The target is a group II intron maturase-specific domain-containing protein from Pseudomonadota.

Target sequence: MRGWKWKQRTTLTAEEVARRINPILRGWITYYGCFYRSALYPVLAHVDLHFAKWLADKYKRLRGSRKRAFLLLKHIRRKRPGLFVHWCMAYKS

Starting minibinder sequence: MSANEFIMMLMRLTGLLHLASKNKSKKARKELKKRVKEFRKDLDKGEKVIKKEYDDKKKNSKNFDFVDIMMYRTRKFIIKRHRKYAKKLVN

Backbone model:
Amino acid sequence: MRGWKWKQRTTLTAEEVARRINPILRGWITYYGCFYRSALYPVLAHVDLHFAKWLADKYKRLRGSRKRAFLLLKHIRRKRPGLFVHWCMAYKS
Amino acid sequence: MSANEFIMMLMRLTGLLHLASKNKSKKARKELKKRVKEFRKDLDKGEKVIKKEYDDKKKNSKNFDFVDIMMYRTRKFIIKRHRKYAKKLVN
């Protein structure tokens, strides 16, 4: 990873990340959900993993702790379940 | 064709192969193996398209950021999973 462009990531907001990826996730969920739903969940988990890594980079206190980053992710999801399109799926029923 | 359009096409093809795999006749299994071989070529093309689009954006973009990296890695993960499914379908 090139360090100069890595610093530019810290200026993105979670809302900007979600706005950019939600249309893509919506398409993937539609196609996977129709025929091969079991393949969908690892892909969505992979998206959450990268979002947690982004949180850990964005907030200095979280660096070096994947556990703390996932705890923050769970907190954000609880407060804003509609932020990412796949988080609303997780709260259905 | 963009990287995402290629991923969407691969997802559709996987679904069609999954449905086709339910016919266990010897004739259907032989045809499935042929189609999976072609699908593996499509997966290789898709991986190249994904890498080229990423590399081009990395070189030329004022807006290259975390989202581009995340999407690249997730699309590669999708390709990897589809390769596993292709192998499983013909075994």

All structures and binding outcomes here come from computation, and none has been measured.

## Mutant 1

Problem: Binder Phe66 touches target His50 and Trp54, and binder Arg73 also meets His50. Suppose Phe66→Leu and Arg73→Leu were present. Would this be a poorer binder?

Solution: Yes, it is predicted to be poorer, so the starting design remains the current lead. Leu73 keeps target His50, while Leu66 touches target Trp4 and Trp54. Losing either the aromatic ring or the charge could be responsible.

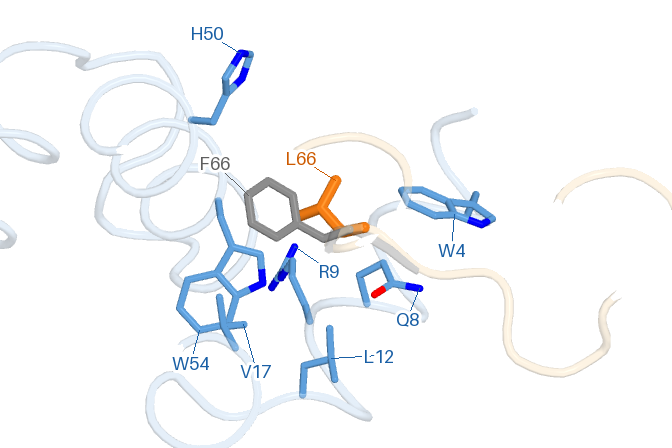
Phe66→Leu near target Trp4, His50 and Trp54, with the old side chain gray, the new one orange and target residues blue. Dashes in these pictures mark polar contacts in a single prediction; some don't hold up in repeat predictions, and the text doesn't count them.

## Mutant 2

Problem: Binder loop residue Phe64 has no lasting target contact, and Thr74, on helix 3, touches target Trp28. Are Phe64→His and Thr74→Ile harmful or helpful to the complex?

Solution: Neither; the prediction is roughly neutral, and they are not kept. Ile74 adds target Val47 and His50, but binder Leu19 loses target Phe35 and binder Phe66 loses His50. Gains and losses may cancel.

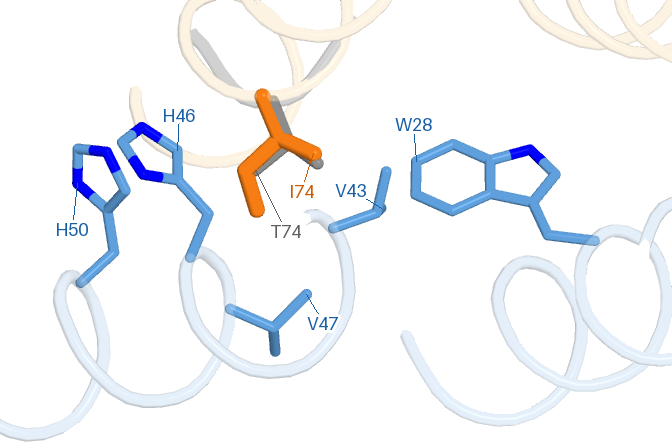
Thr74→Ile near target Trp28, Val47 and His50.

## Mutant 3

Problem: Binder Gly15 grazes target Phe35, Val67 meets target Val17 and Arg20, and Phe77 covers target Pro42, Val43 and His46. How do Gly15→Thr, Val67→Ala and Phe77→Tyr fare against the current lead?

Solution: The mutant probably underperforms it by far. Thr15 rests on target Phe35 and Tyr77 keeps the old partners, while Ala67 trades target Val17 for Ile21. Alanine may underfill its site, or the tyrosine hydroxyl may suit a largely nonpolar patch poorly.

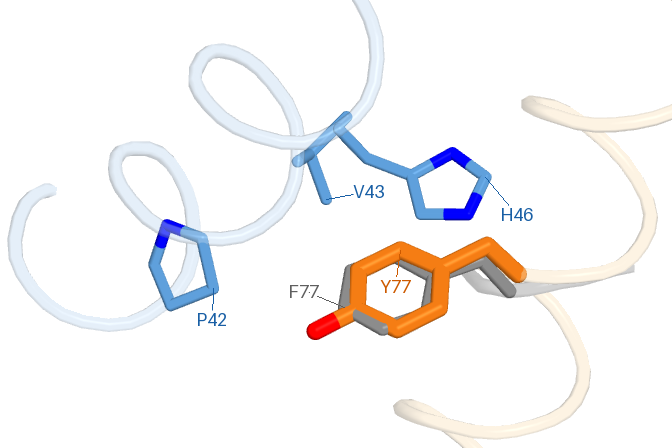
Phe77→Tyr near target Pro42, Val43 and His46.

## Mutant 4

Problem: On binder helix 3, Phe66 meets target His50 and Trp54, Ile69 has no regular partner, and Phe77 covers the target's Pro42 patch. What is the expected outcome of Phe66→His, Ile69→Gln and Phe77→Met?

Solution: Probably much diminished binding. His66 retains only target Trp54, Gln69 stays unengaged, and Met77 loses target Pro42. A flexible chain may be a poor substitute for the flat ring at 77.

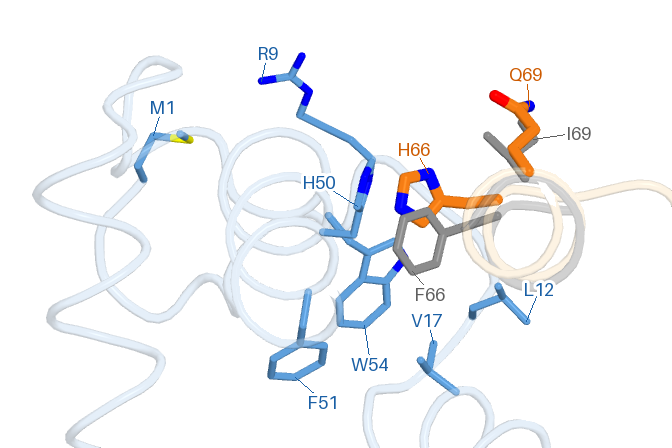
Phe66→His and Ile69→Gln, with target His50, Phe51 and Trp54.

## Mutant 5

Problem: Binder Ile69 is unengaged, Ile78 touches target Trp28 and Val43, and His82 hydrogen-bonds to target Tyr32. Suppose Ile69→Val, Ile78→Pro and His82→Trp were present. Would binding suffer?

Solution: Yes, the predicted loss is large. Val69 remains unengaged and Trp82 preserves the hydrogen bond, but Pro78 and binder Met71 both lose target Trp28. Proline, which lacks a backbone amide hydrogen, may disturb helix 3.

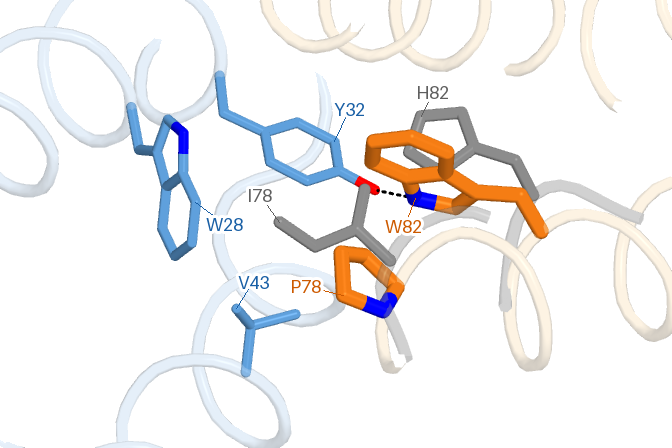
Ile78→Pro and His82→Trp near target Trp28, Tyr32 and Val43.

## Mutant 6

Problem: Binder Phe77 and Arg81 both lean on target Pro42. Would Phe77→Ile with Arg81→Ala help or harm the complex?

Solution: They are predicted to harm it greatly. Ile77 keeps target Val43 and His46, and Ala81 merely brushes target Ala39. Neither reaches Pro42, which suggests that covering this part of the target helix matters.

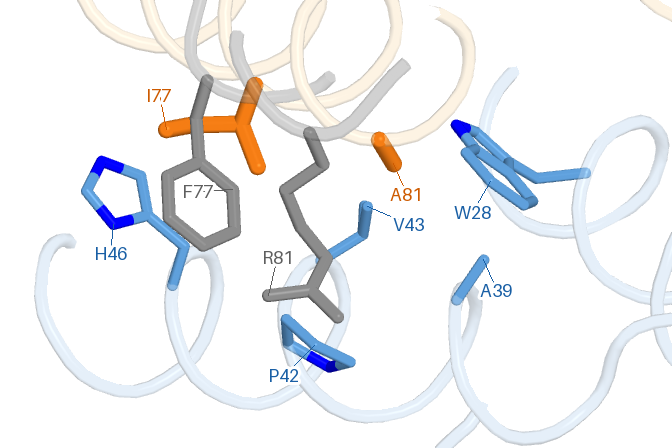
Phe77→Ile and Arg81→Ala near target Ala39, Pro42, Val43 and His46.

## Mutant 7

Problem: Binder Gly15 skims target Phe35, Lys57 lies near the like charge of target Arg20, and Phe66 meets target His50 and Trp54. How does a mutant with Gly15→Asp, Lys57→Tyr and Phe66→Val compare with the current lead?

Solution: It probably underperforms. Asp15 contacts target Phe35, Tyr57 finds no stable partner, and Val66 keeps only target Trp54. Placing a carboxylate against a nonpolar ring may cost more than relieving the repulsion gains.

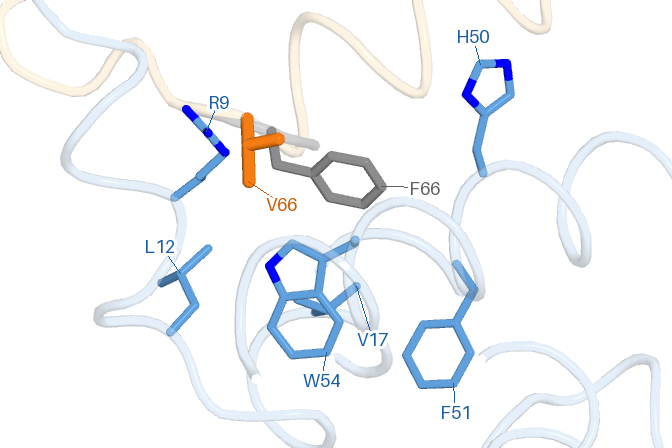
Phe66→Val near target His50 and Trp54.

## Mutant 8

Problem: Binder Phe66 meets target His50 and Trp54, Met70 touches target Ile21, Val47 and His50, and Met71 touches target Ile21, Ile24 and Trp28. What should we expect from Phe66→Leu, Met70→Lys and Met71→Leu?

Solution: Weaker predicted binding. The binder shifts position, leaving Leu66 without a steady partner and moving Lys70 and Leu71 onto target Leu49. The shift may avoid burying lysine's charge among hydrophobic side chains.

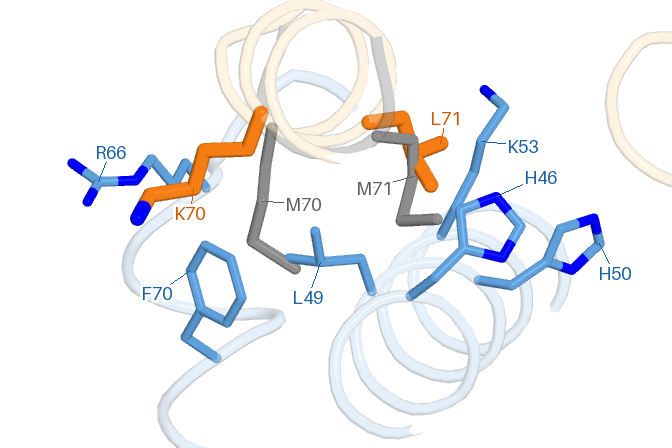
Met70→Lys and Met71→Leu near target Leu49 and His50, with the old binder laid onto the new pose.

## Mutant 9

Problem: Binder Phe77 covers target Pro42, Val43 and His46, and His82 hydrogen-bonds to target Tyr32. Suppose Phe77→Ser and His82→Tyr were present. Would the binder be poorer?

Solution: Yes, far poorer in the prediction. Ser77 keeps target His46 and hydrogen-bonds to target His50, while Tyr82 leaves Tyr32 and only grazes Val43. The new bond apparently cannot repay what is lost.

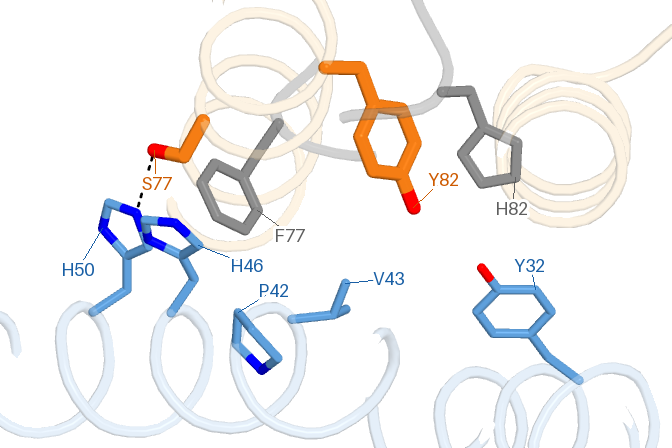
Phe77→Ser and His82→Tyr near target Tyr32, Val43, His46 and His50.

## Mutant 10

Problem: Binder Arg12, on helix 1, lies against target Tyr31, while Lys58, on helix 2, has no lasting contact. Are Arg12→Lys and Lys58→Met harmful or helpful?

Solution: Neither; computed binding is about the same, and the current lead stays. Lys12 still meets target Tyr31 and Met58 remains unengaged. Lysine's long hydrocarbon stem plausibly does the same job as arginine's.

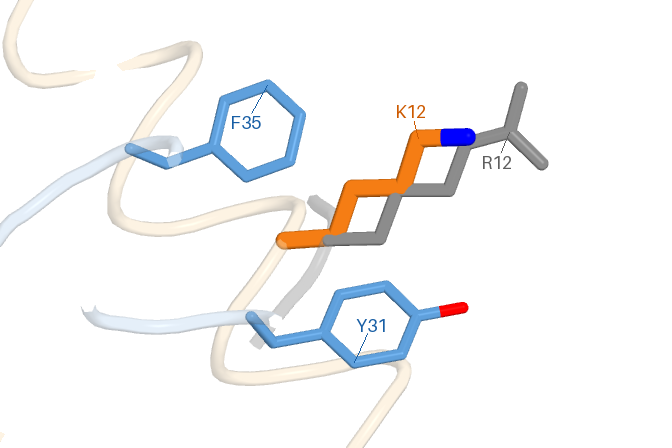
Arg12→Lys near target Tyr31 and Phe35.

## Mutant 11

Problem: Binder Thr14, on helix 1, just reaches Tyr36 in a target loop, and Leu89, on helix 3, has no regular partner. How do Thr14→Leu and Leu89→Phe fare against the current lead?

Solution: This mutant probably outperforms it and becomes the current lead. Leu14 and Phe89 both settle against target Tyr36, although binder Leu19 loses target Phe35. The larger nonpolar side chains likely enclose the tyrosine ring better, and the credit belongs to the pair.

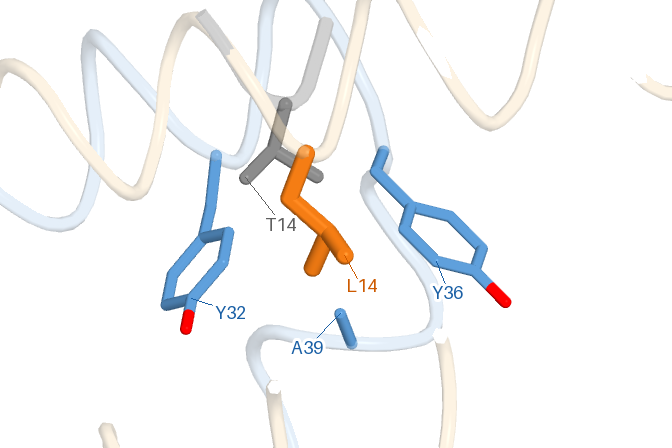
Thr14→Leu near target Tyr32, Tyr36 and Ala39.

## Mutant 12

Problem: Binder His18 also touches target Tyr36, and Phe77 covers the target's Pro42 patch. What is the expected outcome of His18→Ala and Phe77→Ser?

Solution: Probably diminished binding. Ala18 still reaches target Tyr36, but Ser77 keeps only target His46. Uncovering target Pro42 and Val43 seems the likelier cause.

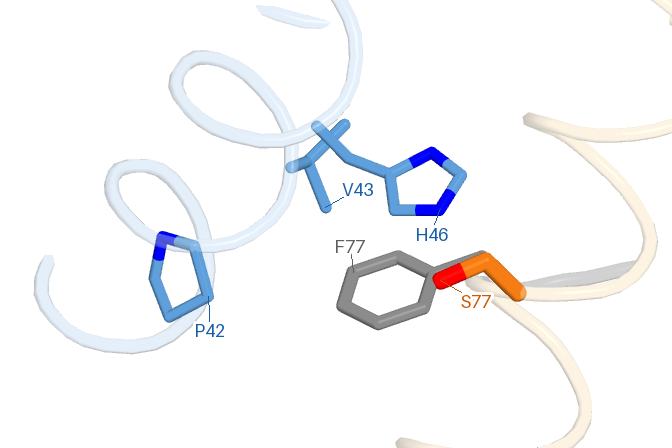
Phe77→Ser near target Pro42, Val43 and His46.

## Mutant 13

Problem: Binder loop residue Asp65 touches target Leu12 and forms a salt bridge with target Arg20. Phe66 meets target His50 and Trp54, and Phe77 covers the target's Pro42 patch. Suppose Asp65→Ile, Phe66→Tyr and Phe77→Trp were present. Would binding suffer?

Solution: Yes, it is predicted to. Trp77 keeps the old partners and Tyr66 keeps Trp54, but Ile65 hardly reaches the target, and binder Asp68 also loses its salt bridge to Arg20. Lost charge pairing is a plausible cause.

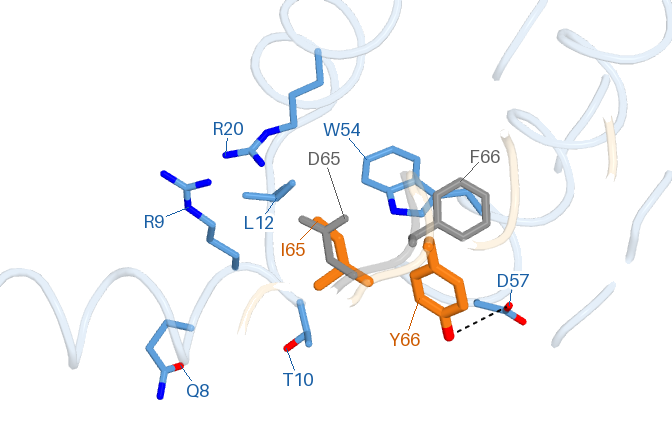
Phe66→Tyr and Asp65→Ile near target Leu12, Arg20 and Trp54.

## Mutant 14

Problem: Binder Leu14 rests on target Tyr36, and Arg75 on target Trp28. Do Leu14→Lys and Arg75→Gln help or harm?

Solution: They harm the modelled complex. Lys14 still meets Tyr36, but binder Phe89 loses it, and Gln75 has no consistent contact. A charge may unsettle the nonpolar cluster, and leaving Trp28 may add to the cost.

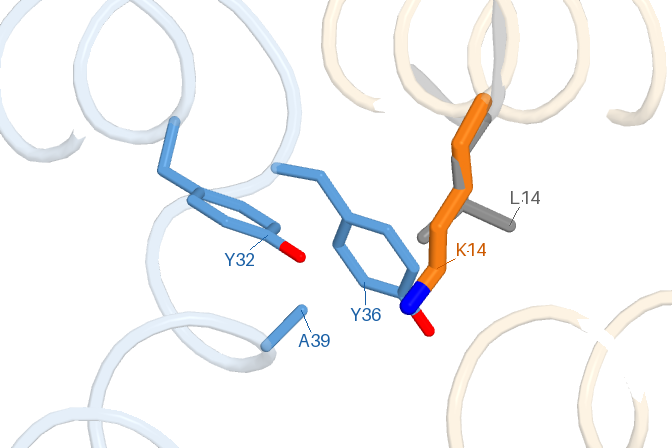
Leu14→Lys near target Tyr32, Tyr36 and Ala39.

## Mutant 15

Problem: Binder Phe66 meets target His50 and Trp54, and Asp68 forms a salt bridge with target Arg20. How does a mutant with Phe66→Val and Asp68→Pro compare with the current lead?

Solution: It probably matches it and is not kept. Val66 retains Trp54 and Pro68 only brushes Arg20, so the contacts do not explain the tolerance. Proline may be acceptable because it sits near the start of helix 3.

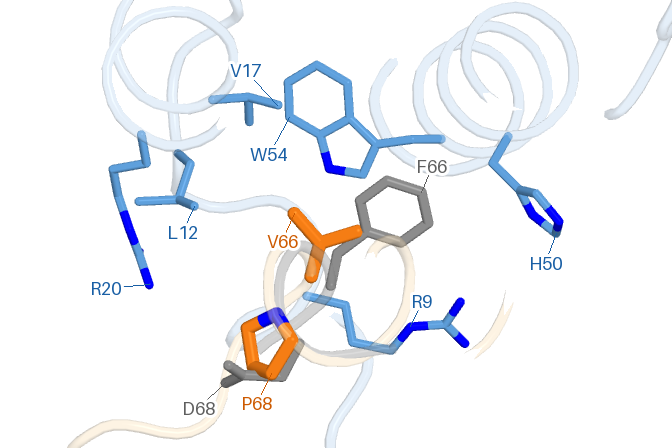
Phe66→Val and Asp68→Pro near target Arg20, His50 and Trp54.

## Mutant 16

Problem: Binder Leu14 touches target Tyr36, Val67 meets target Val17 and Arg20, and Met71 meets target Ile21, Ile24 and Trp28. What should we expect from Leu14→His, Val67→Ser and Met71→Leu?

Solution: Much weaker predicted binding. His14 and Leu71 keep the old partners, but Ser67 trades target Val17 for Ile21, and binder Phe89 loses Tyr36. As mutants 3 and 14 also suggest, positions 67 and 14 may need nonpolar bulk.

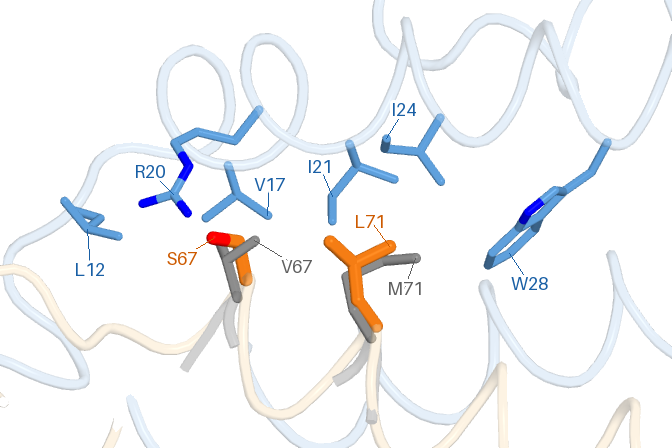
Met71→Leu and Val67→Ser near target Val17, Arg20, Ile21 and Trp28.

## Mutant 17

Problem: Binder Asn4 hydrogen-bonds to target Trp28, and Asp65 touches target Leu12 and pairs with target Arg20. Suppose Asn4→Asp and Asp65→Glu were present. Would the binder be poorer?

Solution: Yes, according to the prediction. Asp4 loses the hydrogen bond, and Glu65 keeps Leu12 but loses the salt bridge despite its unchanged charge. These polar contacts seem to depend on precise geometry.

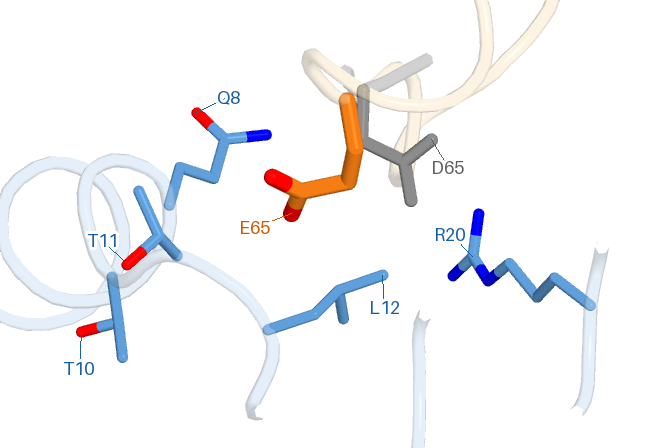
Asp65→Glu near target Leu12 and Arg20.

## Mutant 18

Problem: Binder Met11 touches target Trp28, Tyr31 and Tyr32, Leu19 now has no regular partner, and Met70 meets target Ile21, Val47 and His50. Are Met11→Ile, Leu19→Met and Met70→Leu harmful or helpful?

Solution: They are predicted to be helpful and are carried forward. Ile11 keeps the same aromatic partners, Met19 grazes target Phe35, and Leu70 retains only Ile21, while binder Thr74 gains a hydrogen bond to target His46. That bond or the less flexible side chains at 11 and 70 may help, but the contacts give no clear explanation.

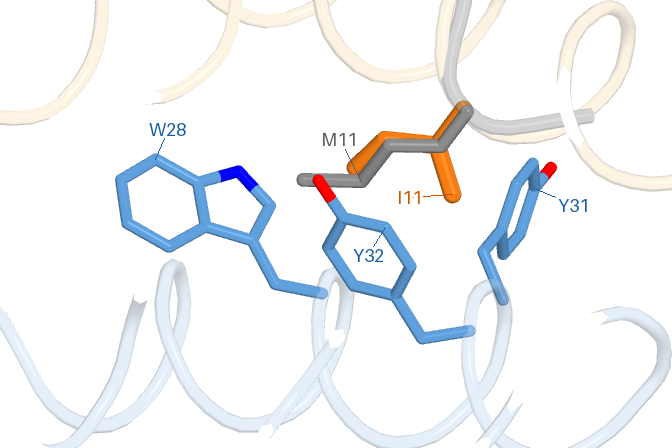
Met11→Ile near target Trp28, Tyr31 and Tyr32.

## What the target wants

The best design overall carries Met11→Ile, Thr14→Leu, Leu19→Met, Met70→Leu and Leu89→Phe. It is predicted to bind far better than the starting design, with a confidently modelled interface.

Final sequence: MSANEFIMMLIRLLGLLHMASKNKSKKARKELKKRVKEFRKDLDKGEKVIKKEYDDKKKNSKNFDFVDILMYRTRKFIIKRHRKYAKKFVN

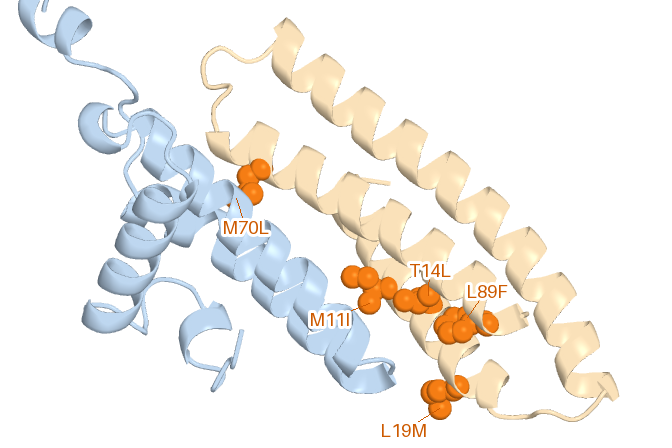
The final complex, with the target pale blue, the binder pale orange and side chains that differ from the start as orange spheres.

The predictions favor a largely nonpolar face on binder helices 1 and 3, though no mutation is tested alone, so each preference is an inference. Binder Ile7, Met8, Ile11, Met71 and Ile78 gather around target Trp28, and binder Leu14 and Phe89 flank target Tyr36. Binder Val67 and Leu70 supply aliphatic partners for target Val17 and Ile21. Phenylalanine appears best at binder position 77, over target Pro42, Val43 and His46, since every mutant replacing it fares worse.

The predictions also favor keeping the polar links from binder Asn4, Asp65 and His82 to target Trp28, Arg20 and Tyr32, respectively. Binder positions 66 and 68 look more forgiving. The changes to avoid in the binder appear to be polar or charged side chains at 14, lysine at 70, smaller residues at 67 or 77, and proline within the helix at 78.